# Mutating a nanobody against an S1 RNA-binding domain protein

The nanobody covers a two-part surface on its target, an S1 RNA-binding domain-containing protein from Streptomycetaceae. One part is a helical patch of leucines and valine bordered by charged residues, and the other is a neighboring strand and loop that mix acidic, basic and nonpolar side chains. All structures here are computed, so every effect on binding is a prediction rather than a measurement.

Target sequence: MSETRDGQVTISLKALLEDPLVQFADQAGHVLTGTVTKIVPFGVFVRLAPGIEGLLHVSEMTDSPVESPDQLVSEGDQIMVRVAEVDLRRHRVRLAEARSHIRR

Starting nanobody: EVQLVESGGGLVQPGGSLTLSCAASGFTRSVDIMAWYRQAPGKKRELVAGIANSVGTVYADSVKGRFTISRDNAKNSVYLQMNSLRAEDTAVYYCAAIRLSKETDHLILYWGQGTLVTVSS

Modelled complex:
């Protein structure tokens, strides 16, 4: 059942299938408005729905060097983000900037 | 391209039975995990039942003893036998498949379009 020997992660089938993130996976590729909940040196965490939080990396916020994302946004801000990836195994949502630039 | 197609929904009286089917196509390998979810109007989508070749079956508490999930690996199909149906079982039922990507070691989730089950006197 476990997908990795080293992870020691035991994923109960029921727990996996009941994960709210499974239902959120439909949002991959979509642009949503979320609330900035925490600012860290490498990006910002954004609440997208109850129990669903994603990370917008600072490189997705600006092409220019900044010392901290708090130079760009504040906690509590409503920002538009694109859901770039929903990783069910790692229980993570990766976000990108909503303007959908092609970066190759 | 991957497609999941549900069928078998309809109108049924309380106490009745229905069988839902889901045919999966476009997979180059068998899908390890398949499941049924449902969503009633105004409610969140919830797990009904799941099946994986490596571990067997799981059920939501509300359907245990009344619903049975099964699969046909040769056809990449999954079925949900629903017995002793109740009004609260009214919902759109969705088929889902989960595949592990060997290249990225990620789980990939696929959804069907849904089939409506209405349980009404």
């Amino acid at each position: 059942m476990s997908e990795t020997r080293d992870g020691q992660v035991t994923i109960s089938l029921k727990a996996l299938l009941e994960d709210p993130l499974v239902q959120f996976a439909d949002q991959a590729g979509h642009v949503l408005t979320g609330t900035v909940t925490k600012i860290v040196p490498f990006g910002v965490f954004v609440r997208l729905a109850p129990g669903i939080e994603g990370l917008l990396h600072v490189s997705e916020m600006t092409d220019s060097p900044v010392e901290s994302p708090d130079q760009l946004v504040s906690e509590g801000d409503q920002i538009m983000v694109r859901v770039a990836e929903v990783d069910l195994r790692r229980h993570r949502v990766r976000l990108a900037e909503a303007r959908s630039h092609i970066r190759r | 391209e991957v497609q999941l197609v549900e069928s078998g929904g309809g109108l049924v009286q309380p106490g009745g039975s229905l069988t839902l089917s889901c045919a999966a196509s476009g997979f180059t390998r068998s899908v390890d995990i398949m499941a049924w979810y449902r969503q009633a109007p105004g409610k969140k989508r919830e797990l009904v039942a799941g099946i994986a070749n490596s571990v067997g079956t799981v059920y939501a508490d509300s359907v245990k003893g009344r619903f049975t999930i099964s699969r046909d690996n040769a056809k990449n199909s999954v079925y949900l036998q629903m017995n002793s149906l109740r009004a609260e079982d009214t919902a759109v039922y969705y088929c889902a498949a989960i595949r592990l990507s060997k290249e990225t070691d990620h789980l990939i989730l696929y959804w069907g379009q849904g089939t409506l089950v209405t349980v009404s006197s």

Residues are numbered sequentially along each chain, not by an antibody scheme. Each trial mutates the running best and is compared with it.

## Trial 1: V58->W

Binder V58, in CDR2, rests against target L13 and K14. Replacing it with tryptophan is predicted to destabilize the complex, and valine stays. The mutant cannot be placed reliably on the target, perhaps because the indole ring is too large to fit against the helix.

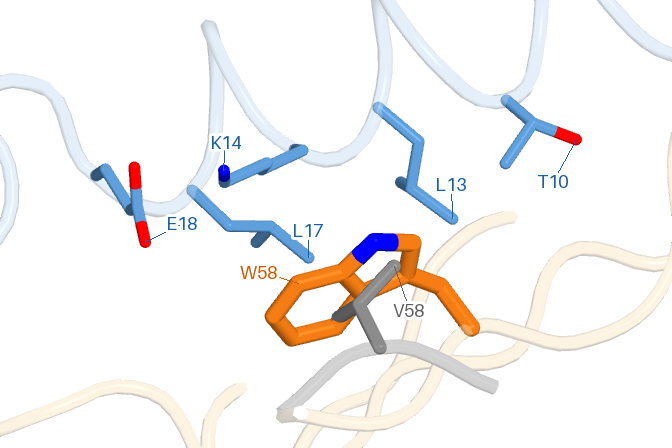
V58->W, with the old side chain in gray, the new one in orange, and target T10, L13, K14, L17 and E18 in blue. Dashes in these pictures mark polar contacts in a single prediction; only those that persist from model to model count as bonds in the text.

## Trial 2: E103->R and I108->R

Binder E103 and I108, both in CDR3, have no consistent partner on the target. With arginine at both positions, predicted affinity increases, and the pair is carried forward. Neither arginine makes a steady contact at this stage, although binder Y37 now reaches target Q23. Added positive charge may suit the target's acidic residues, but the contacts do not establish this, and neither mutation can be credited alone.

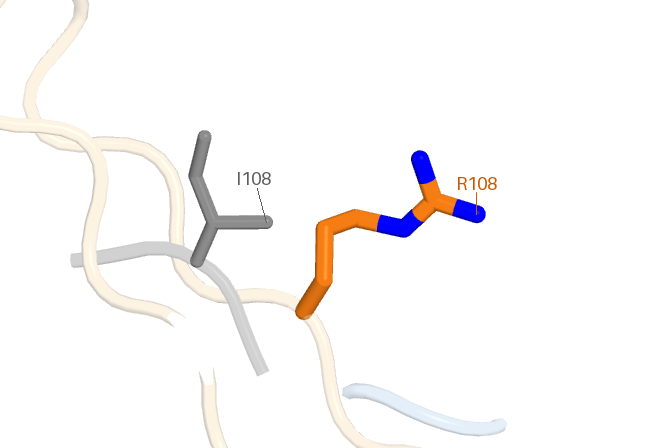
I108->R, with no target residue near enough to be shown.

## Trial 3: G56->W

Binder G56, in CDR2, only grazes target L13. Tryptophan here gives a predicted loss and is dropped. The ring does reach target D6 and V9, and binder I33 picks up target L17. These additions apparently fail to repay the cost of inserting bulk or losing glycine's backbone freedom.

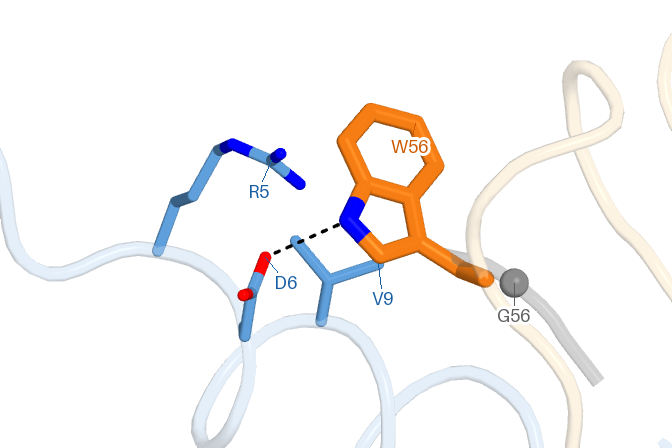
G56->W beside target R5, D6 and V9.

## Trial 4: G50->W

Binder G50, also in CDR2, lies just within reach of target L13 and L17. Tryptophan is predicted to be very harmful, so glycine remains. No dependable bound arrangement emerges. The absence of a side chain probably lets the target helix lie close to the nanobody.

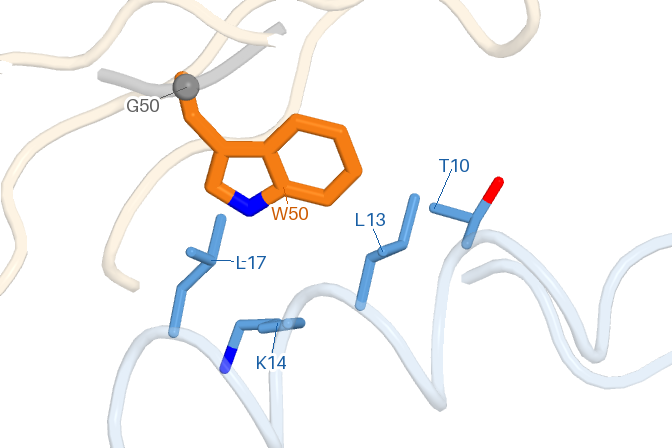
G50->W with target T10, L13, K14 and L17.

## Trial 5: I33->F

In the running best, binder I33 of CDR1 touches target L13. With phenylalanine, the modelled interface deteriorates, and the mutation is discarded. The ring meets target L13 and L16, but binder A52 loses its contact with L13, suggesting that the larger group disturbs nearby packing.

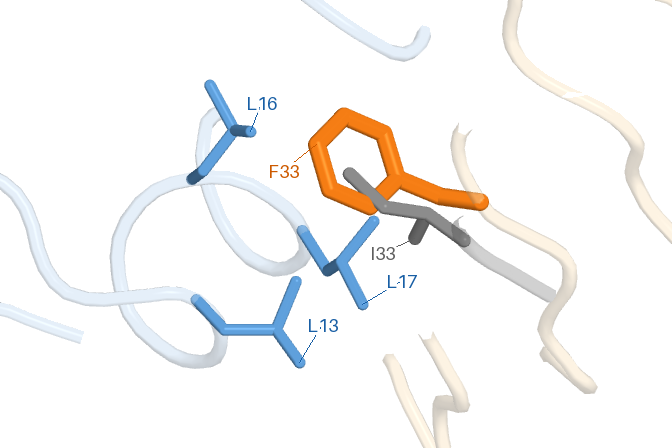
I33->F near target L13, L16 and L17.

## Trial 6: I33->L

The same binder isoleucine, lying against target L13, now becomes leucine. Predicted affinity is essentially unchanged, and the running best keeps I33. Leucine touches both L13 and L17 of the target. The position seems to accept aliphatic side chains of this size more readily than an aromatic ring.

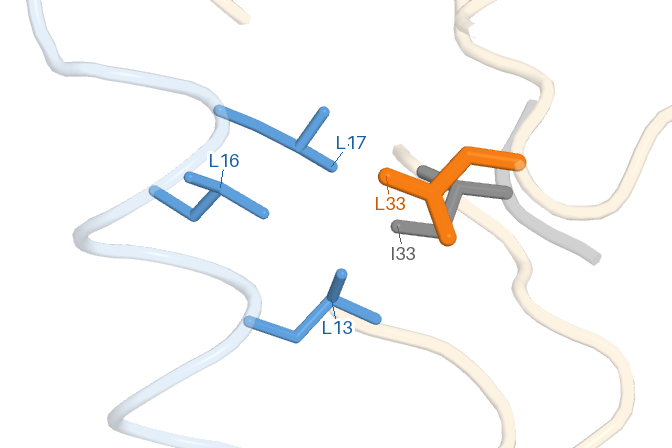
I33->L near target L13, L16 and L17.

## Trial 7: H106->Y

Binder H106, in CDR3, leans on target E85 and forms a hydrogen bond with it. Tyrosine is predicted to stabilize the complex and joins the running best. The hydrogen bond disappears, while the new ring lies across target E85 and D87. Broader coverage of the strand may matter more here than that polar link.

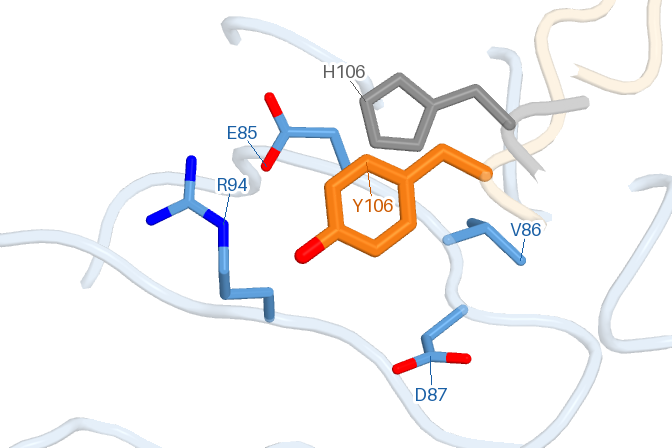
H106->Y with target E85, V86, D87 and R94.

## Trial 8: L107->W

Binder L107, in CDR3, nestles against target V22 and V86, and its backbone forms a hydrogen bond with that of V86. Tryptophan brings a large predicted loss and is not kept. The nanobody's placement becomes uncertain. A bulky ring plausibly holds CDR3 too far from the strand for the backbones to pair.

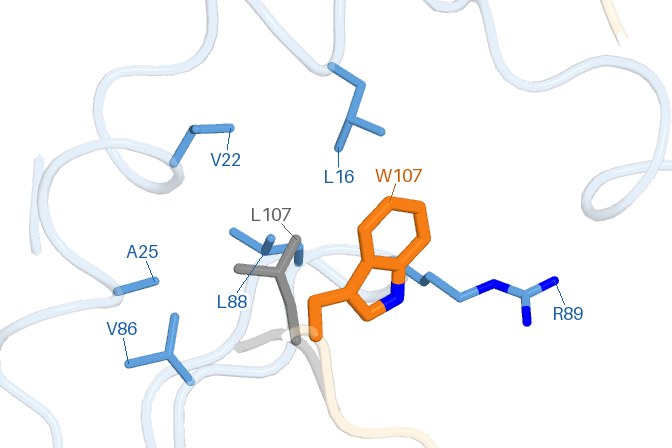
L107->W among target L16, V22, A25, V86, L88 and R89.

## Trial 9: L107->A

Binder L107, with the same contacts to target V22 and V86, is next shortened to alanine. The modelled interface improves, and A107 is carried forward. It keeps the backbone bond to V86 and touches target L88. Binder I98 gains contact with target L17 and V22, and binder R103 makes a backbone hydrogen bond to target R89, although binder L100 eases away from L88. A smaller side chain probably lets the loop settle into a better overall fit.

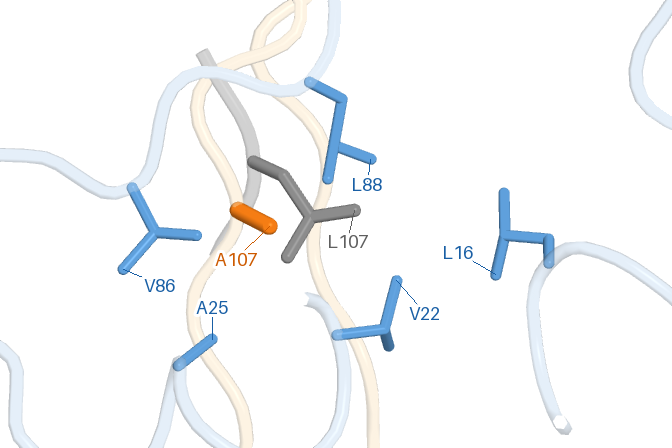
L107->A among target L16, V22, A25, V86 and L88.

## Trial 10: A35->F and D105->W

Binder A35, in CDR1, touches target L17. Binder D105, in CDR3, pairs its backbone with that of target L88 and lies against target R89, forming a salt bridge. Phenylalanine at 35 together with tryptophan at 105 is predicted to destabilize the complex severely, and neither is retained. The model offers no trustworthy binding geometry. Crowding at L17 or loss of the salt bridge could be responsible, and this trial cannot separate them.

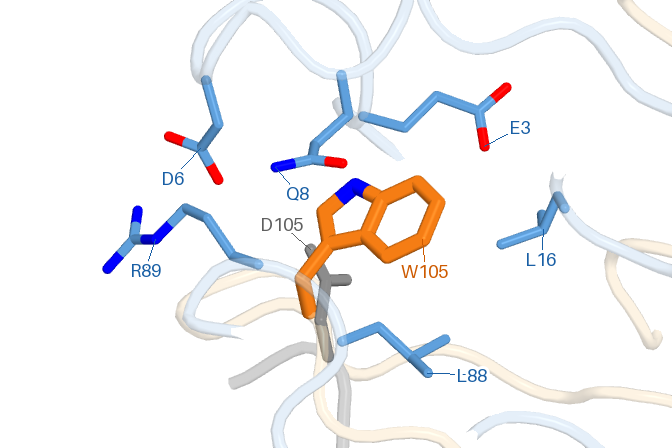
D105->W with target E3, D6, Q8, L16, L88 and R89.

## Trial 11: A107->N

Binder A107 touches target L88 and shares a backbone hydrogen bond with target V86. With asparagine, predicted affinity decreases sharply, so alanine stays. N107 bonds to target D87 instead, and both of alanine's contacts vanish. Binder I33 and R45 gain contacts, while Y37, I98 and R103 lose some. The polar amide may pull the loop out of register. Taken together, the variants suggest that position 107 suits a side chain that is both small and nonpolar.

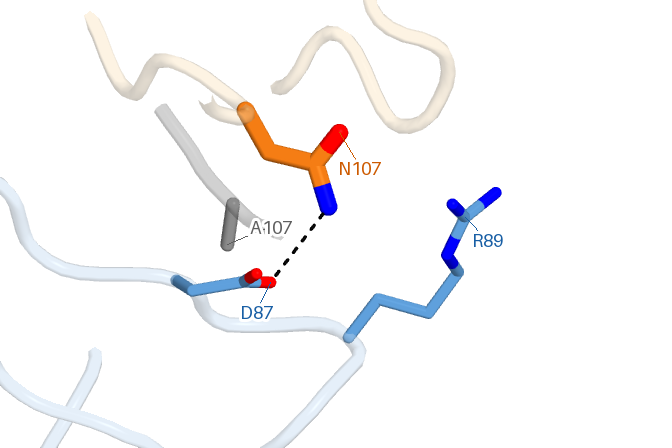
A107->N near target D87 and R89, with the old binder laid onto the new pose.

## Trial 12: T104->D

Binder T104, in CDR3, brushes target D87 and R89. Aspartate is predicted to be strongly harmful and is rejected. D104 finds no lasting partner. Binder I33 gains contact with target L13, but binder R103 loses its backbone bond to R89, and the salt bridges from binder D105 to R89 and from binder R108 to target E85 both break. Repulsion from target D87 or the adjacent binder D105 may distort the loop.

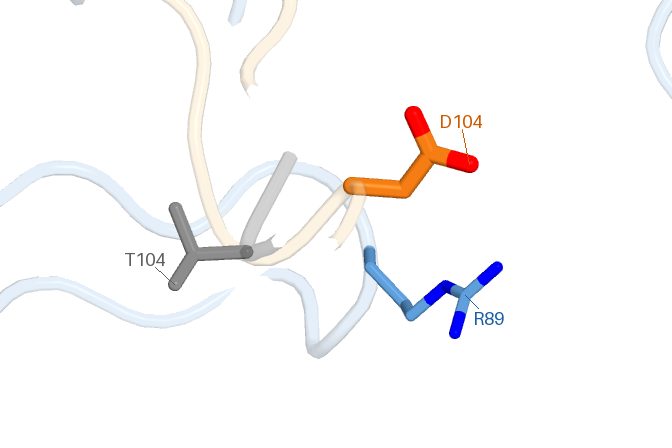
T104->D beside target R89.

## Trial 13: L109->R

Binder L109, in CDR3, sits against target V22, A25 and D26. On mutation to arginine, the modelled interface deteriorates greatly, and leucine is kept. No convincing complex forms in the model. Although D26 offers an opposite charge, placing a charged group over V22 and A25 probably costs too much.

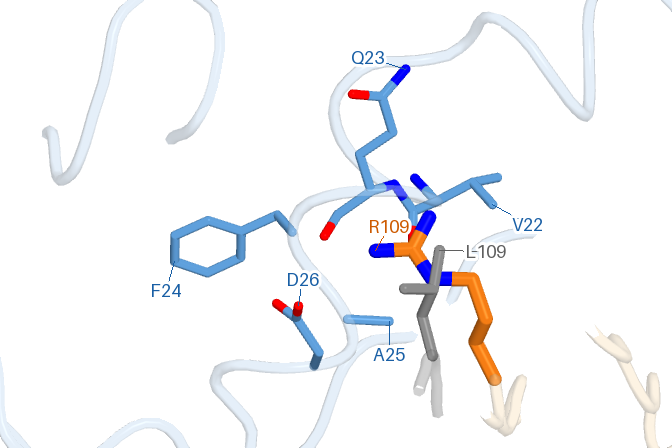
L109->R with target V22, Q23, F24, A25 and D26.

## Trial 14: G56->F

Binder G56, still at the fringe of target L13, now becomes phenylalanine. Predicted affinity decreases, and the running best is unchanged. The ring itself hardly engages L13. Binder I33 and L109 gain contacts, but binder V55 leaves L13, and R103 and R108 lose polar links to the target. As with tryptophan, the result suggests that this part of CDR2 needs glycine's small size or flexibility.

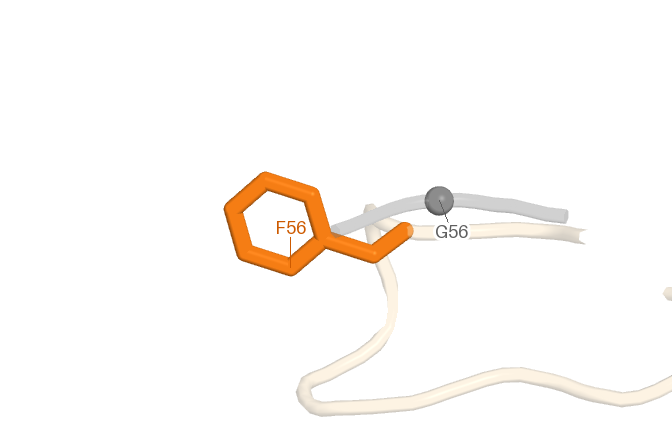
G56->F, with no target residue close enough to appear.

## Trial 15: L100->I

Binder L100, in CDR3, makes only glancing contact with target L16 and L88. Isoleucine yields a predicted gain and enters the running best. It packs against both leucines. Since the two isomers are equal in size, branching nearer the backbone probably places nonpolar surface where the target's helix and loop can both meet it.

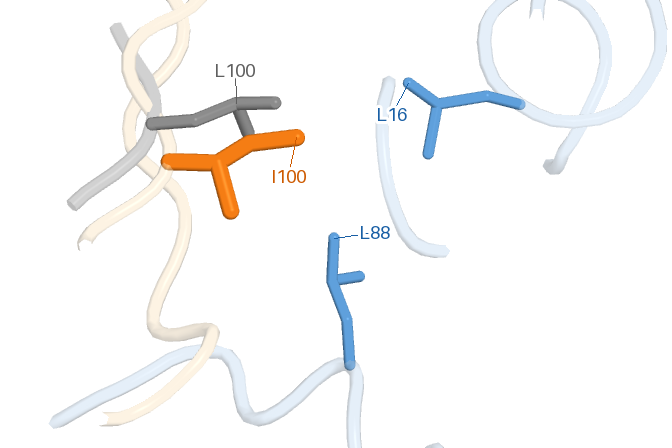
L100->I beside target L16 and L88.

## Trial 16: D105->W

Binder D105, with its backbone bond to target L88 and salt bridge to target R89, now changes to tryptophan on its own. The mutation is predicted to be harmless but offers no clear gain, so aspartate stays. W105 preserves the backbone bond and lies against L88 and R89, which may compensate for the missing salt bridge. This points to A35->F as the likelier cause of the loss in trial 10, although the designs also differ at position 100.

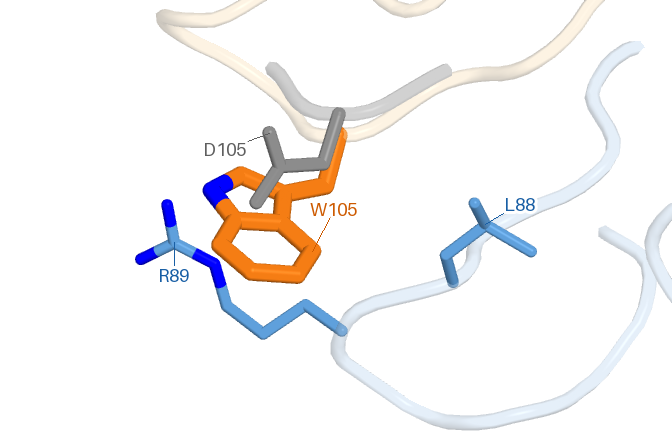
D105->W beside target L88 and R89.

## The resulting design

The best design overall carries L100->I, E103->R, H106->Y, L107->A and I108->R. It shows a large predicted gain over the starting nanobody, and its interface is modelled with confidence.

Final nanobody: EVQLVESGGGLVQPGGSLTLSCAASGFTRSVDIMAWYRQAPGKKRELVAGIANSVGTVYADSVKGRFTISRDNAKNSVYLQMNSLRAEDTAVYYCAAIRISKRTDYARLYWGQGTLVTVSS

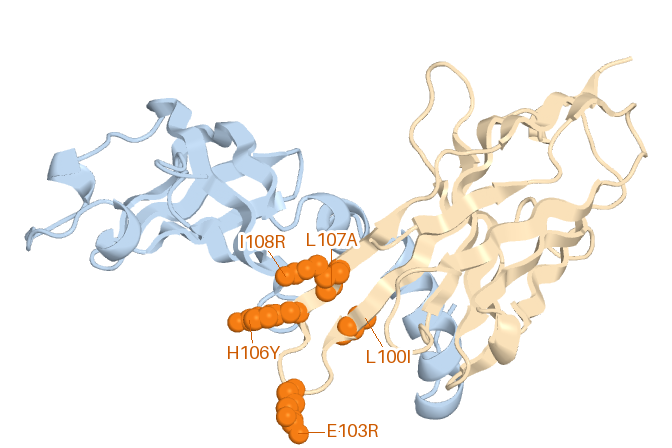
The final complex, with the target in pale blue, the binder in pale orange and the side chains that differ from the start as orange spheres.

## What this target wants from a binder

Over the target's helical L13, L16, L17 and V22, the predictions favor a close-fitting, mostly nonpolar surface. Binder A35, Y37, L47, A52, V55, V58, I98 and L109 supply it, while the branched I100 bridges target L16 and L88. Polar contacts border this patch: binder D61 pairs with target K14, and binder W111 forms a hydrogen bond with target D26.

Along the strand and loop, they favor a CDR3 whose backbone pairs with target V86 and L88 through binder positions 107 and 105. The preferred side chains are a small nonpolar one at 107 and tyrosine at 106, whereas 105 accepts either aspartate or tryptophan. Arginines at 103 and 108 are favored as a pair, with R108 ultimately forming a salt bridge to target E85.

The predictions argue against large aromatics at binder positions 33, 50, 56, 58 and 107, and probably 35. They also disfavor asparagine at 107, aspartate at 104 and arginine at 109. Against this surface, they reward close fit and intact backbone pairing more consistently than added bulk.